Side-chain changes in a helical minibinder against a putative bacterial transcriptional regulator

A tyrosine stands out at this site on the target, a putative transcriptional regulator from bacteria: in the starting model, binder side chains both lean on its ring and hydrogen-bond to it. Around it lie helical surfaces mixing hydrophobic and charged residues. The binder is a 75-residue design with two helices.

Target sequence: MPDRIDPTEWTAELDLMRRLVVGIREVSEISGVPQRQLRYWQQKGIIQPVNPDCTVRKFDYLNIKRILLIKELLDEGYTLDAAAGKVAARIQRLNEAFTRLHAASDNPQEKPQA

Starting binder: SKKLIKKIKKAQKKVKKSKKKAQKAVKALDKVEEEGDDEELEIFYSELVKKYLKEFIKDRDEFDDLALEFADENQ

Predicted structure:
Amino acid sequence: MPDRIDPTEWTAELDLMRRLVVGIREVSEISGVPQRQLRYWQQKGIIQPVNPDCTVRKFDYLNIKRILLIKELLDEGYTLDAAAGKVAARIQRLNEAFTRLHAASDNPQEKPQA
Amino acid sequence: SKKLIKKIKKAQKKVKKSKKKAQKAVKALDKVEEEGDDEELEIFYSELVKKYLKEFIKDRDEFDDLALEFADENQ
């Protein structure tokens, strides 16, 4: 079979390519979290790279925000599970704020892509 | 408030600009890594990605904070 992507699937791949994603090395350097620890958080399901089936892990903004917030809470003495739970709740509150903002707009803006 | 919504739209424009700069740097890094024969260029573009990614994160955090402020005003 040809390696070419079906035109109807091309939009999804283009959206992924237009999304700002970076590798685990860049995330580790920006966050100060070692790569080994980031892989462990992925194994626990606390973070989920955009392309889990690819050999190269890709992280979007929401993944990076989640990682930065978890590290802050770990530095304050929370356990990993407690930190992950608090960050999930904060991200949910942010998503609810986006919904309210979108509903109040006379000219709905597309929500920023992660 | 109308004042807050204007701040949000301005912050969103900043995010679009810094995202575009970061995306260009990431594409350049991906191309250099794909060719795999110029370590100095890889380091250069890796540092450029870090710089523009930090800028994007800062702009996006500002937008996120304004969205939360908007939700609090409309409780």

Every structure and binding effect here comes from a prediction model, so treat them as plausible estimates rather than measurements. Substitutions are always in the binder, and each variant is compared with the parent, meaning the best design up to that point.

1. I57A shortens a helix 2 isoleucine that rests against target Y61 and I64. The variant is a much poorer predicted binder. Alanine only grazes target Y61 and L68, the binder shifts, and some helix 1 contacts go too. The larger side chain probably helps seat the helix on this hydrophobic patch.

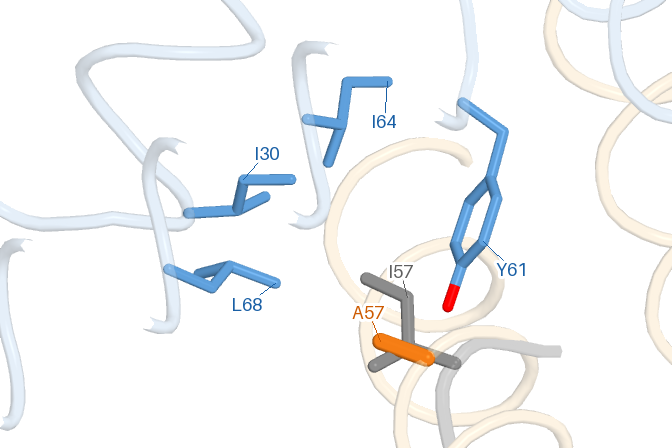
I57A beside target I30, Y61, I64 and L68, with the old side chain gray, the new one orange and target residues blue. In every panel, a dashed line is a polar contact in that particular model; the text goes by what most predictions agree on, which may be fewer bonds.

2. R60D reverses the charge of a helix 2 arginine lying against target Y61 and P112. This gives a far poorer predicted binder, with no reliable placement on the target. There are no new contacts to interpret, but a short carboxylate is plausibly a bad substitute for a long chain beside an aromatic ring.

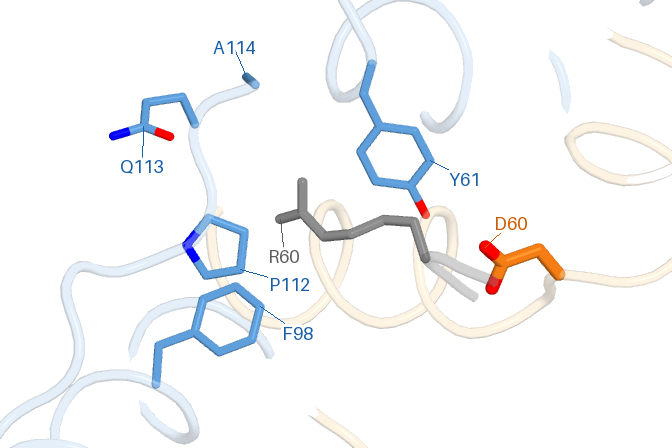
R60D laid onto the parent's pose, with target Y61, F98 and P112.

3. L29P puts proline into helix 1, where leucine just brushes target E26. The result is a comparable predicted binder. Proline makes no consistent target contact. Little packing is at stake, though the contacts do not explain why a residue that usually disrupts helices is tolerated.

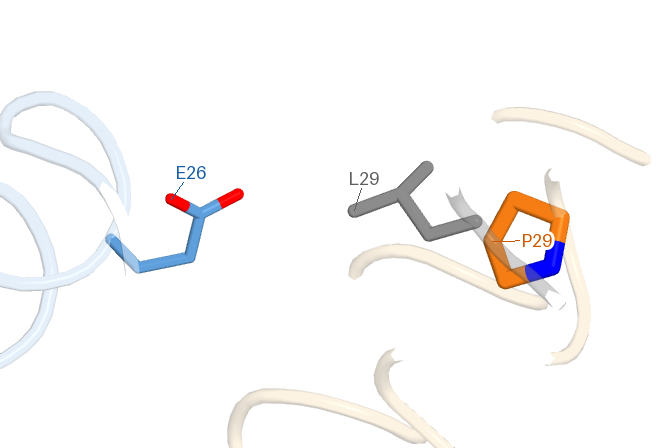
L29P near target E26.

4. Q23M replaces a helix 1 glutamine that touches target L20 and hydrogen-bonds to the backbone of target R18. Predicted binding is about the same. Methionine keeps the L20 contact without the hydrogen bond, suggesting that a nonpolar side chain serves equally well here.

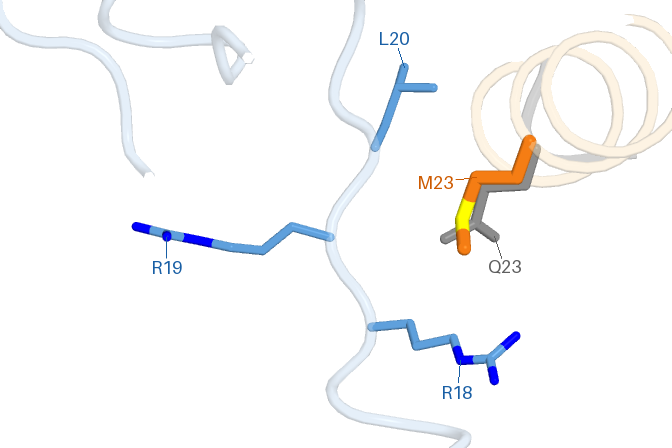
Q23M with target R18, R19 and L20.

5. D61Y, D64G and L68Q change helix 2 together. Both aspartates hydrogen-bond to target Y61 and pair with target K65, while the leucine lies against target R93 and L94. The variant is a much poorer predicted binder and has no dependable pose. Lost salt bridges, lost packing and a flexible glycine within the helix could all contribute.

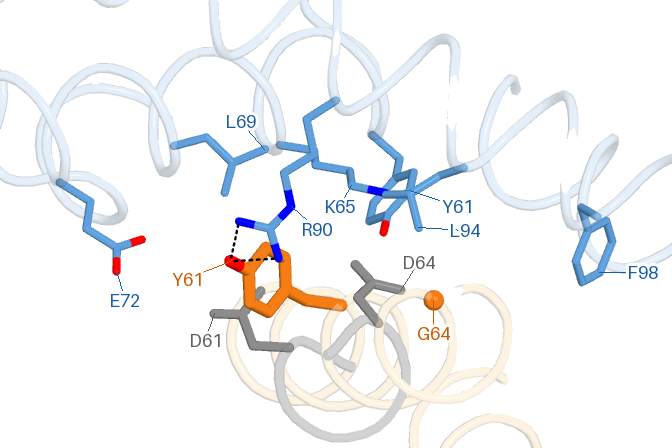
D61Y and D64G with target residues including Y61, K65, R90 and L94.

6. K54R exchanges one positive residue for another where helix 2 meets target I30. It is a better predicted binder and becomes the parent. Arginine still rests on I30, while elsewhere binder E42 gains a salt bridge to target R25, and binder L29 and S46 engage target E26. A small adjustment in seating may be responsible, since the local contact alone does not explain the gain.

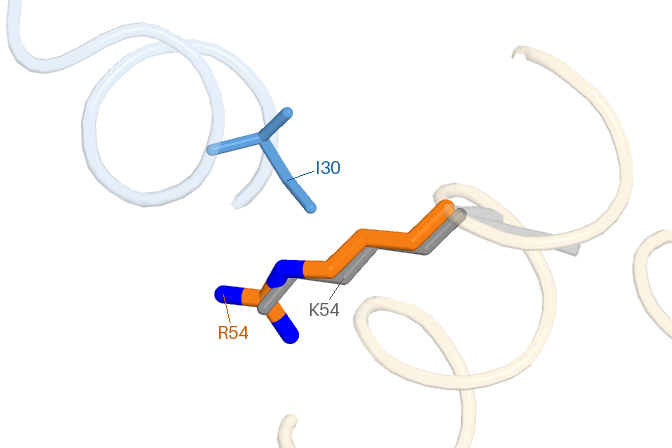
K54R beside target I30.

7. K19L, Q23L and A71L introduce leucines on both helices. The lysine skims target R18 and L20, the glutamine contacts both, and the alanine touches target A97 while its backbone hydrogen-bonds to target R100. This is a better predicted binder, and all three substitutions join K54R in the parent. Binder L19 now covers target L16, M17 and L20; binder L23 meets target L16, R19 and L20; and binder L71 lies across target E96, A97 and R100. Burying more nonpolar surface is the likely benefit, although no single leucine can take the credit.

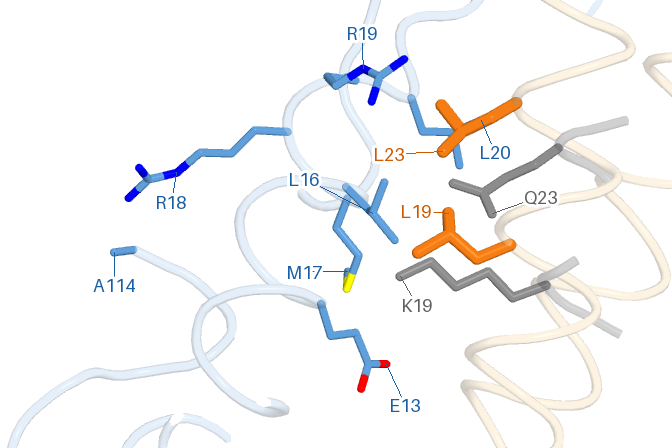
K19L and Q23L with target residues including L16, M17, R19 and L20.

8. D61N removes the charge from a helix 2 aspartate paired with target K65. The variant is an equivalent predicted binder. Asparagine hydrogen-bonds to the same lysine, so a neutral partner appears sufficient, perhaps because binder D64 still supplies a salt bridge.

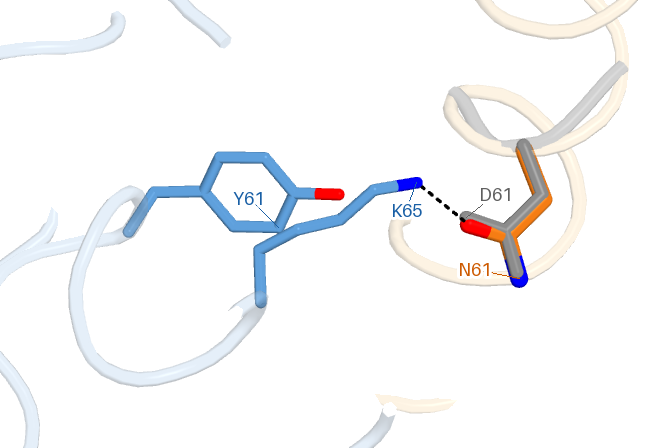
D61N with target Y61 and K65.

9. A22K lengthens a helix 1 alanine that has only glancing contact with target L20. It makes a far poorer predicted binder. Lysine scarcely engages target L20, V21 and V22, and neighbouring binder residues lose contacts with target E13, L16 and M17. A long, charged side chain facing this nonpolar loop probably disturbs the fit of helix 1.

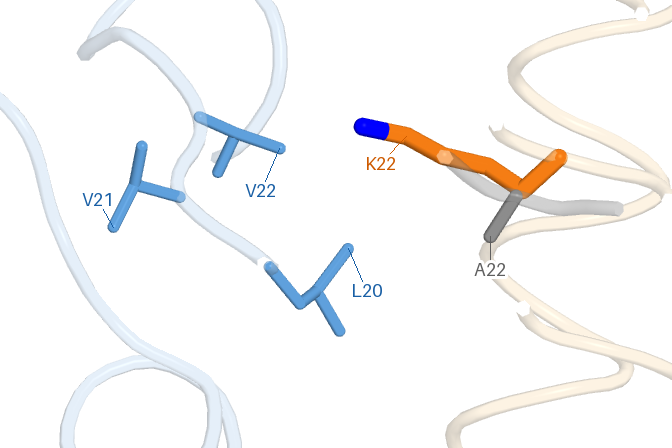
A22K beside target L20, V21 and V22.

10. D30A, E42D and F56P alter a helix 1 salt bridge to target K58, a helix 2 salt bridge to target R25, and a helix 2 ring nestled against target M17, L20 and Y61, respectively. The combination is a much poorer predicted binder. D42 keeps its bridge, A30 has no lasting contact, and P56 hardly reaches target Y61. Trading the ring for a mid-helix proline is the obvious suspect, but that change is not isolated.

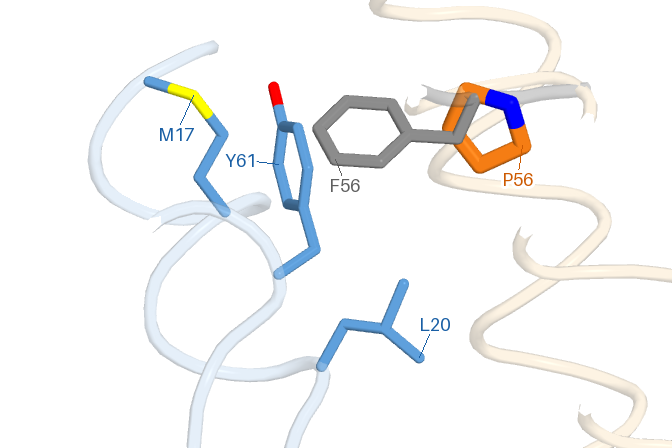
F56P with target M17, L20 and Y61.

11. R60M, D61N and F70W all fall on helix 2. In this parent the arginine pairs with target E13 and leans on target Y61, the aspartate pairs with target K65, and the phenylalanine meets target R100 and L101. Predicted binding is essentially unchanged. Methionine contacts target M17 and Y61, asparagine has no regular partner, and tryptophan keeps the old ring's contacts. Packing by a long side chain may matter more than positive charge at binder position 60.

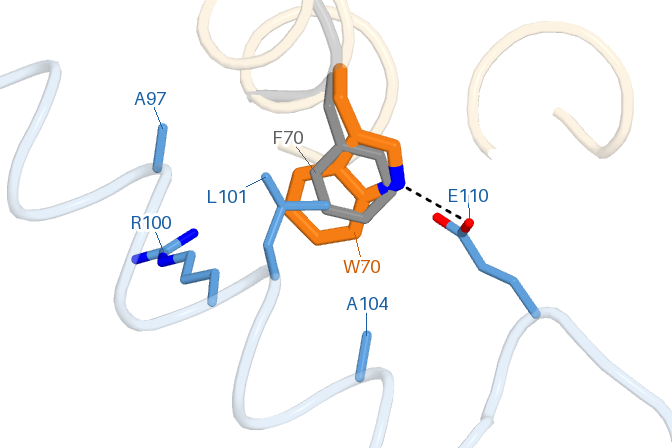
F70W with target residues including A97, R100, L101 and A104.

12. L71M changes the leucine near the end of helix 2 that covers target E96, A97 and R100. The variant is a similar predicted binder. Methionine retains those contacts and reaches target R93, while binder N74 loses its backbone hydrogen bond to target R100. Either nonpolar side chain seems to suit this surface.

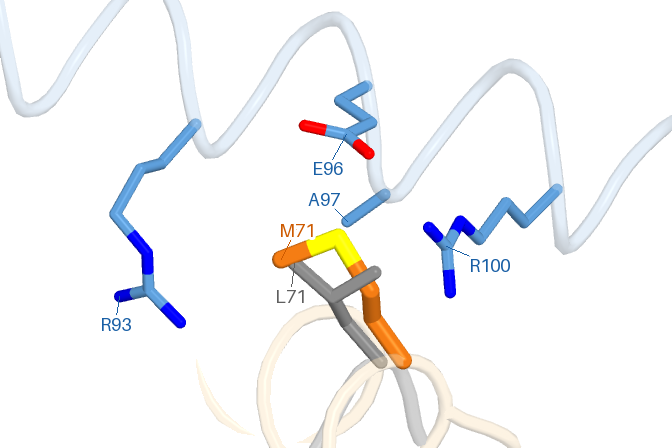
L71M with target R93, E96, A97 and R100.

13. F63L removes a helix 2 aromatic ring that contacts target W10 and F98. As a predicted binder, it is level with the parent. Leucine keeps only F98, which binder R60 now touches as well. That remaining packing may be enough to offset the loss of the tryptophan contact.

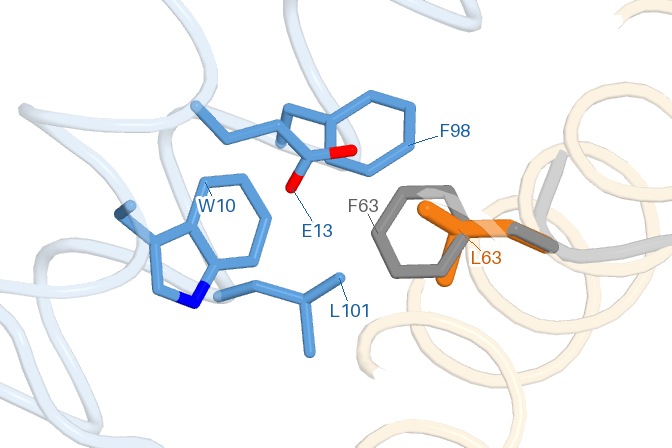
F63L with target W10, E13, F98 and L101.

14. E42R reverses the charge of the helix 2 glutamate paired with target R25. The outcome is a comparable predicted binder, even though two arginines now sit close together. The salt bridge probably contributes little, which cautions against crediting it for the gain in variant 6.

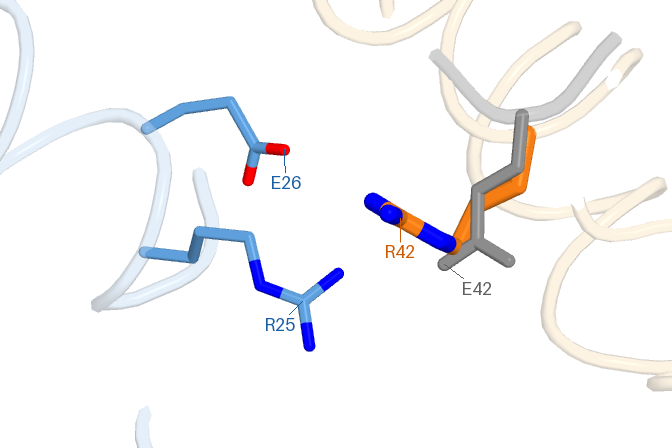
E42R near target R25 and E26.

15. V15A trims a helix 1 valine at the fringe of target E13. Predicted binding stays about where it was. Alanine makes the same marginal contact, so the extra methyl groups of valine apparently do little for the interface.

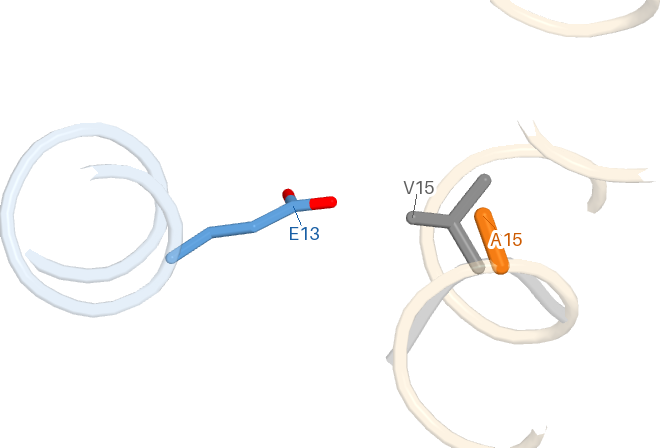
V15A near target E13.

16. L29R, F63W and D64Y enlarge three side chains. The helix 1 leucine touches target E26; on helix 2, the phenylalanine meets target W10 and F98, and the aspartate pairs with target K65 and contacts target L94. This variant is a far poorer predicted binder. Arginine forms a salt bridge with target E26, tryptophan meets target F98 and L101, and tyrosine rests on target Y61 and L94 without the K65 bridge. Binder D30 also loses its bridge to target K58. Crowding or lost charge pairing may be responsible; variant 5 also removes binder D64, but neither tests that alone.

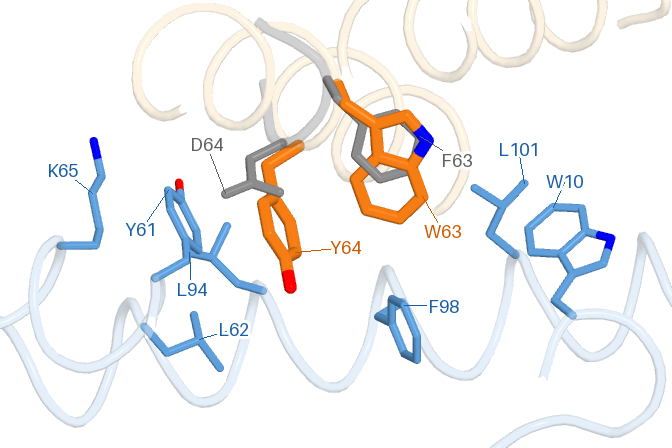
D64Y and F63W with target residues including W10, Y61, K65, L94 and F98.

17. K9D replaces a helix 1 lysine that hydrogen-bonds to the backbone of target P2. It is much the same as a predicted binder. Aspartate finds no stable partner, while binder K16 gains a salt bridge to target E9. The original bond, at the very start of the target chain, may be weak or easily compensated.

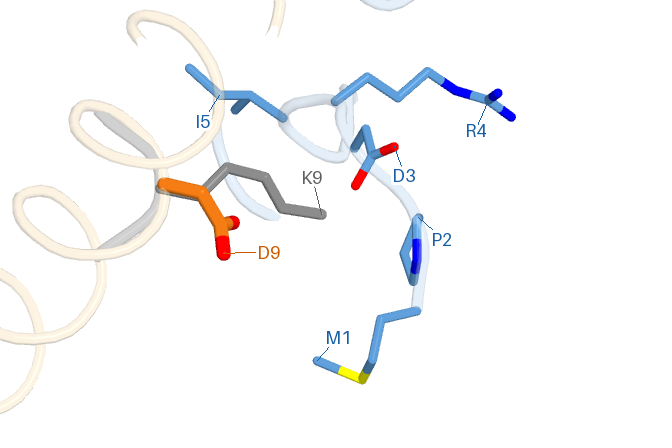
K9D beside target M1, P2, D3, R4 and I5.

18. K2I changes a lysine at the start of helix 1 that only fleetingly meets target D3. The variant is an equivalent predicted binder. Isoleucine makes no persistent contact, so this position probably lies outside the working interface.

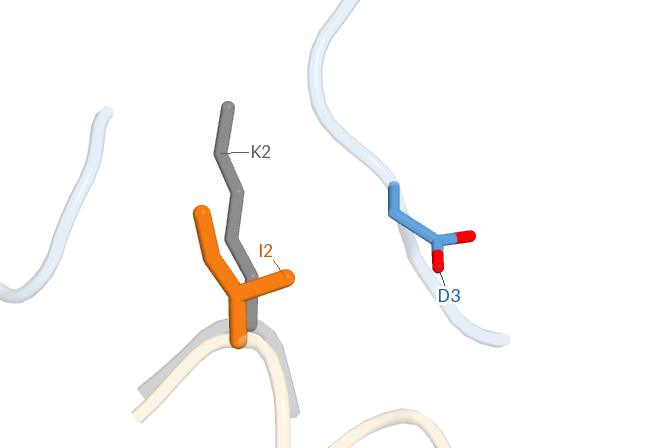
K2I near target D3.

19. K50H, R60V and D65Q replace three charged helix 2 residues. The lysine lies along target E26, E29 and I30 and pairs with E29, the arginine engages target E13 and Y61, and the aspartate pairs with target R90. The result is a much poorer predicted binder. Histidine and valine keep the packing partners, but all three salt bridges disappear. Their combined loss may be too costly, or the short, branched valine may fit less well than methionine does in variant 11.

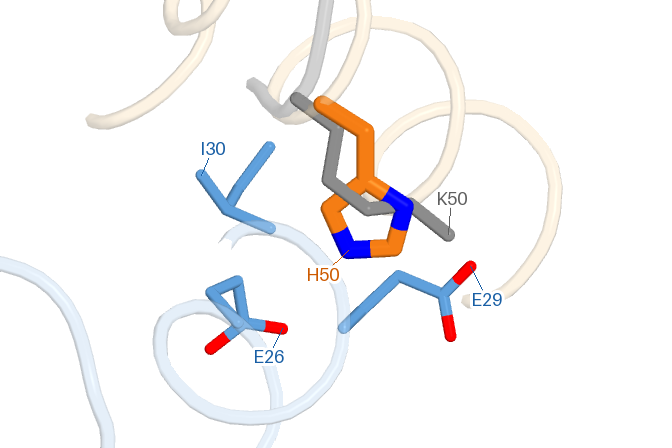
K50H with target E26, E29 and I30.

The best design overall is variant 7, which carries K19L, Q23L, K54R and A71L and is a better predicted binder than the start.

Final binder: SKKLIKKIKKAQKKVKKSLKKALKAVKALDKVEEEGDDEELEIFYSELVKKYLREFIKDRDEFDDLALEFLDENQ

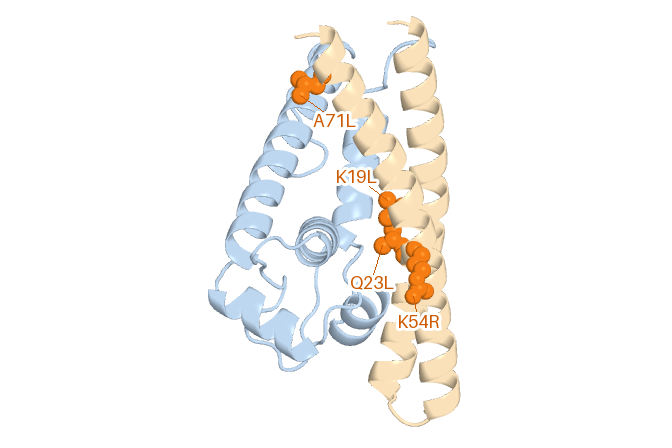
The final complex, with the target pale blue, the binder pale orange and side chains that differ from the start as orange spheres.

The predictions favor a hydrophobic centre on helix 2, with binder L53, F56 and I57 covering the region around target V22, I30, Y61 and L68, and arginine at binder position 54. They also favor, as a set, leucines at binder positions 19 and 23 against target L16 to L20 and at position 71 over target A97, where methionine does equally well. Binder position 60 appears to need a long side chain, arginine or methionine, beside target Y61. Binder position 63 accepts phenylalanine or leucine against target F98, and position 70 accepts phenylalanine or tryptophan against target L101.

Among the binder's charged residues, the predictions support keeping D64 opposite target K65 and K50 opposite target E29, although that evidence, like the evidence for F56, comes from combined substitutions. Binder positions 2, 9, 15 and 42 tolerate the changes tried, and 61 accepts asparagine. For predicted binding, the things to avoid are shrinking binder I57 to alanine, putting aspartate at 60, replacing the small alanine at 22 with lysine, and probably placing proline at 56 or removing several salt bridges at once.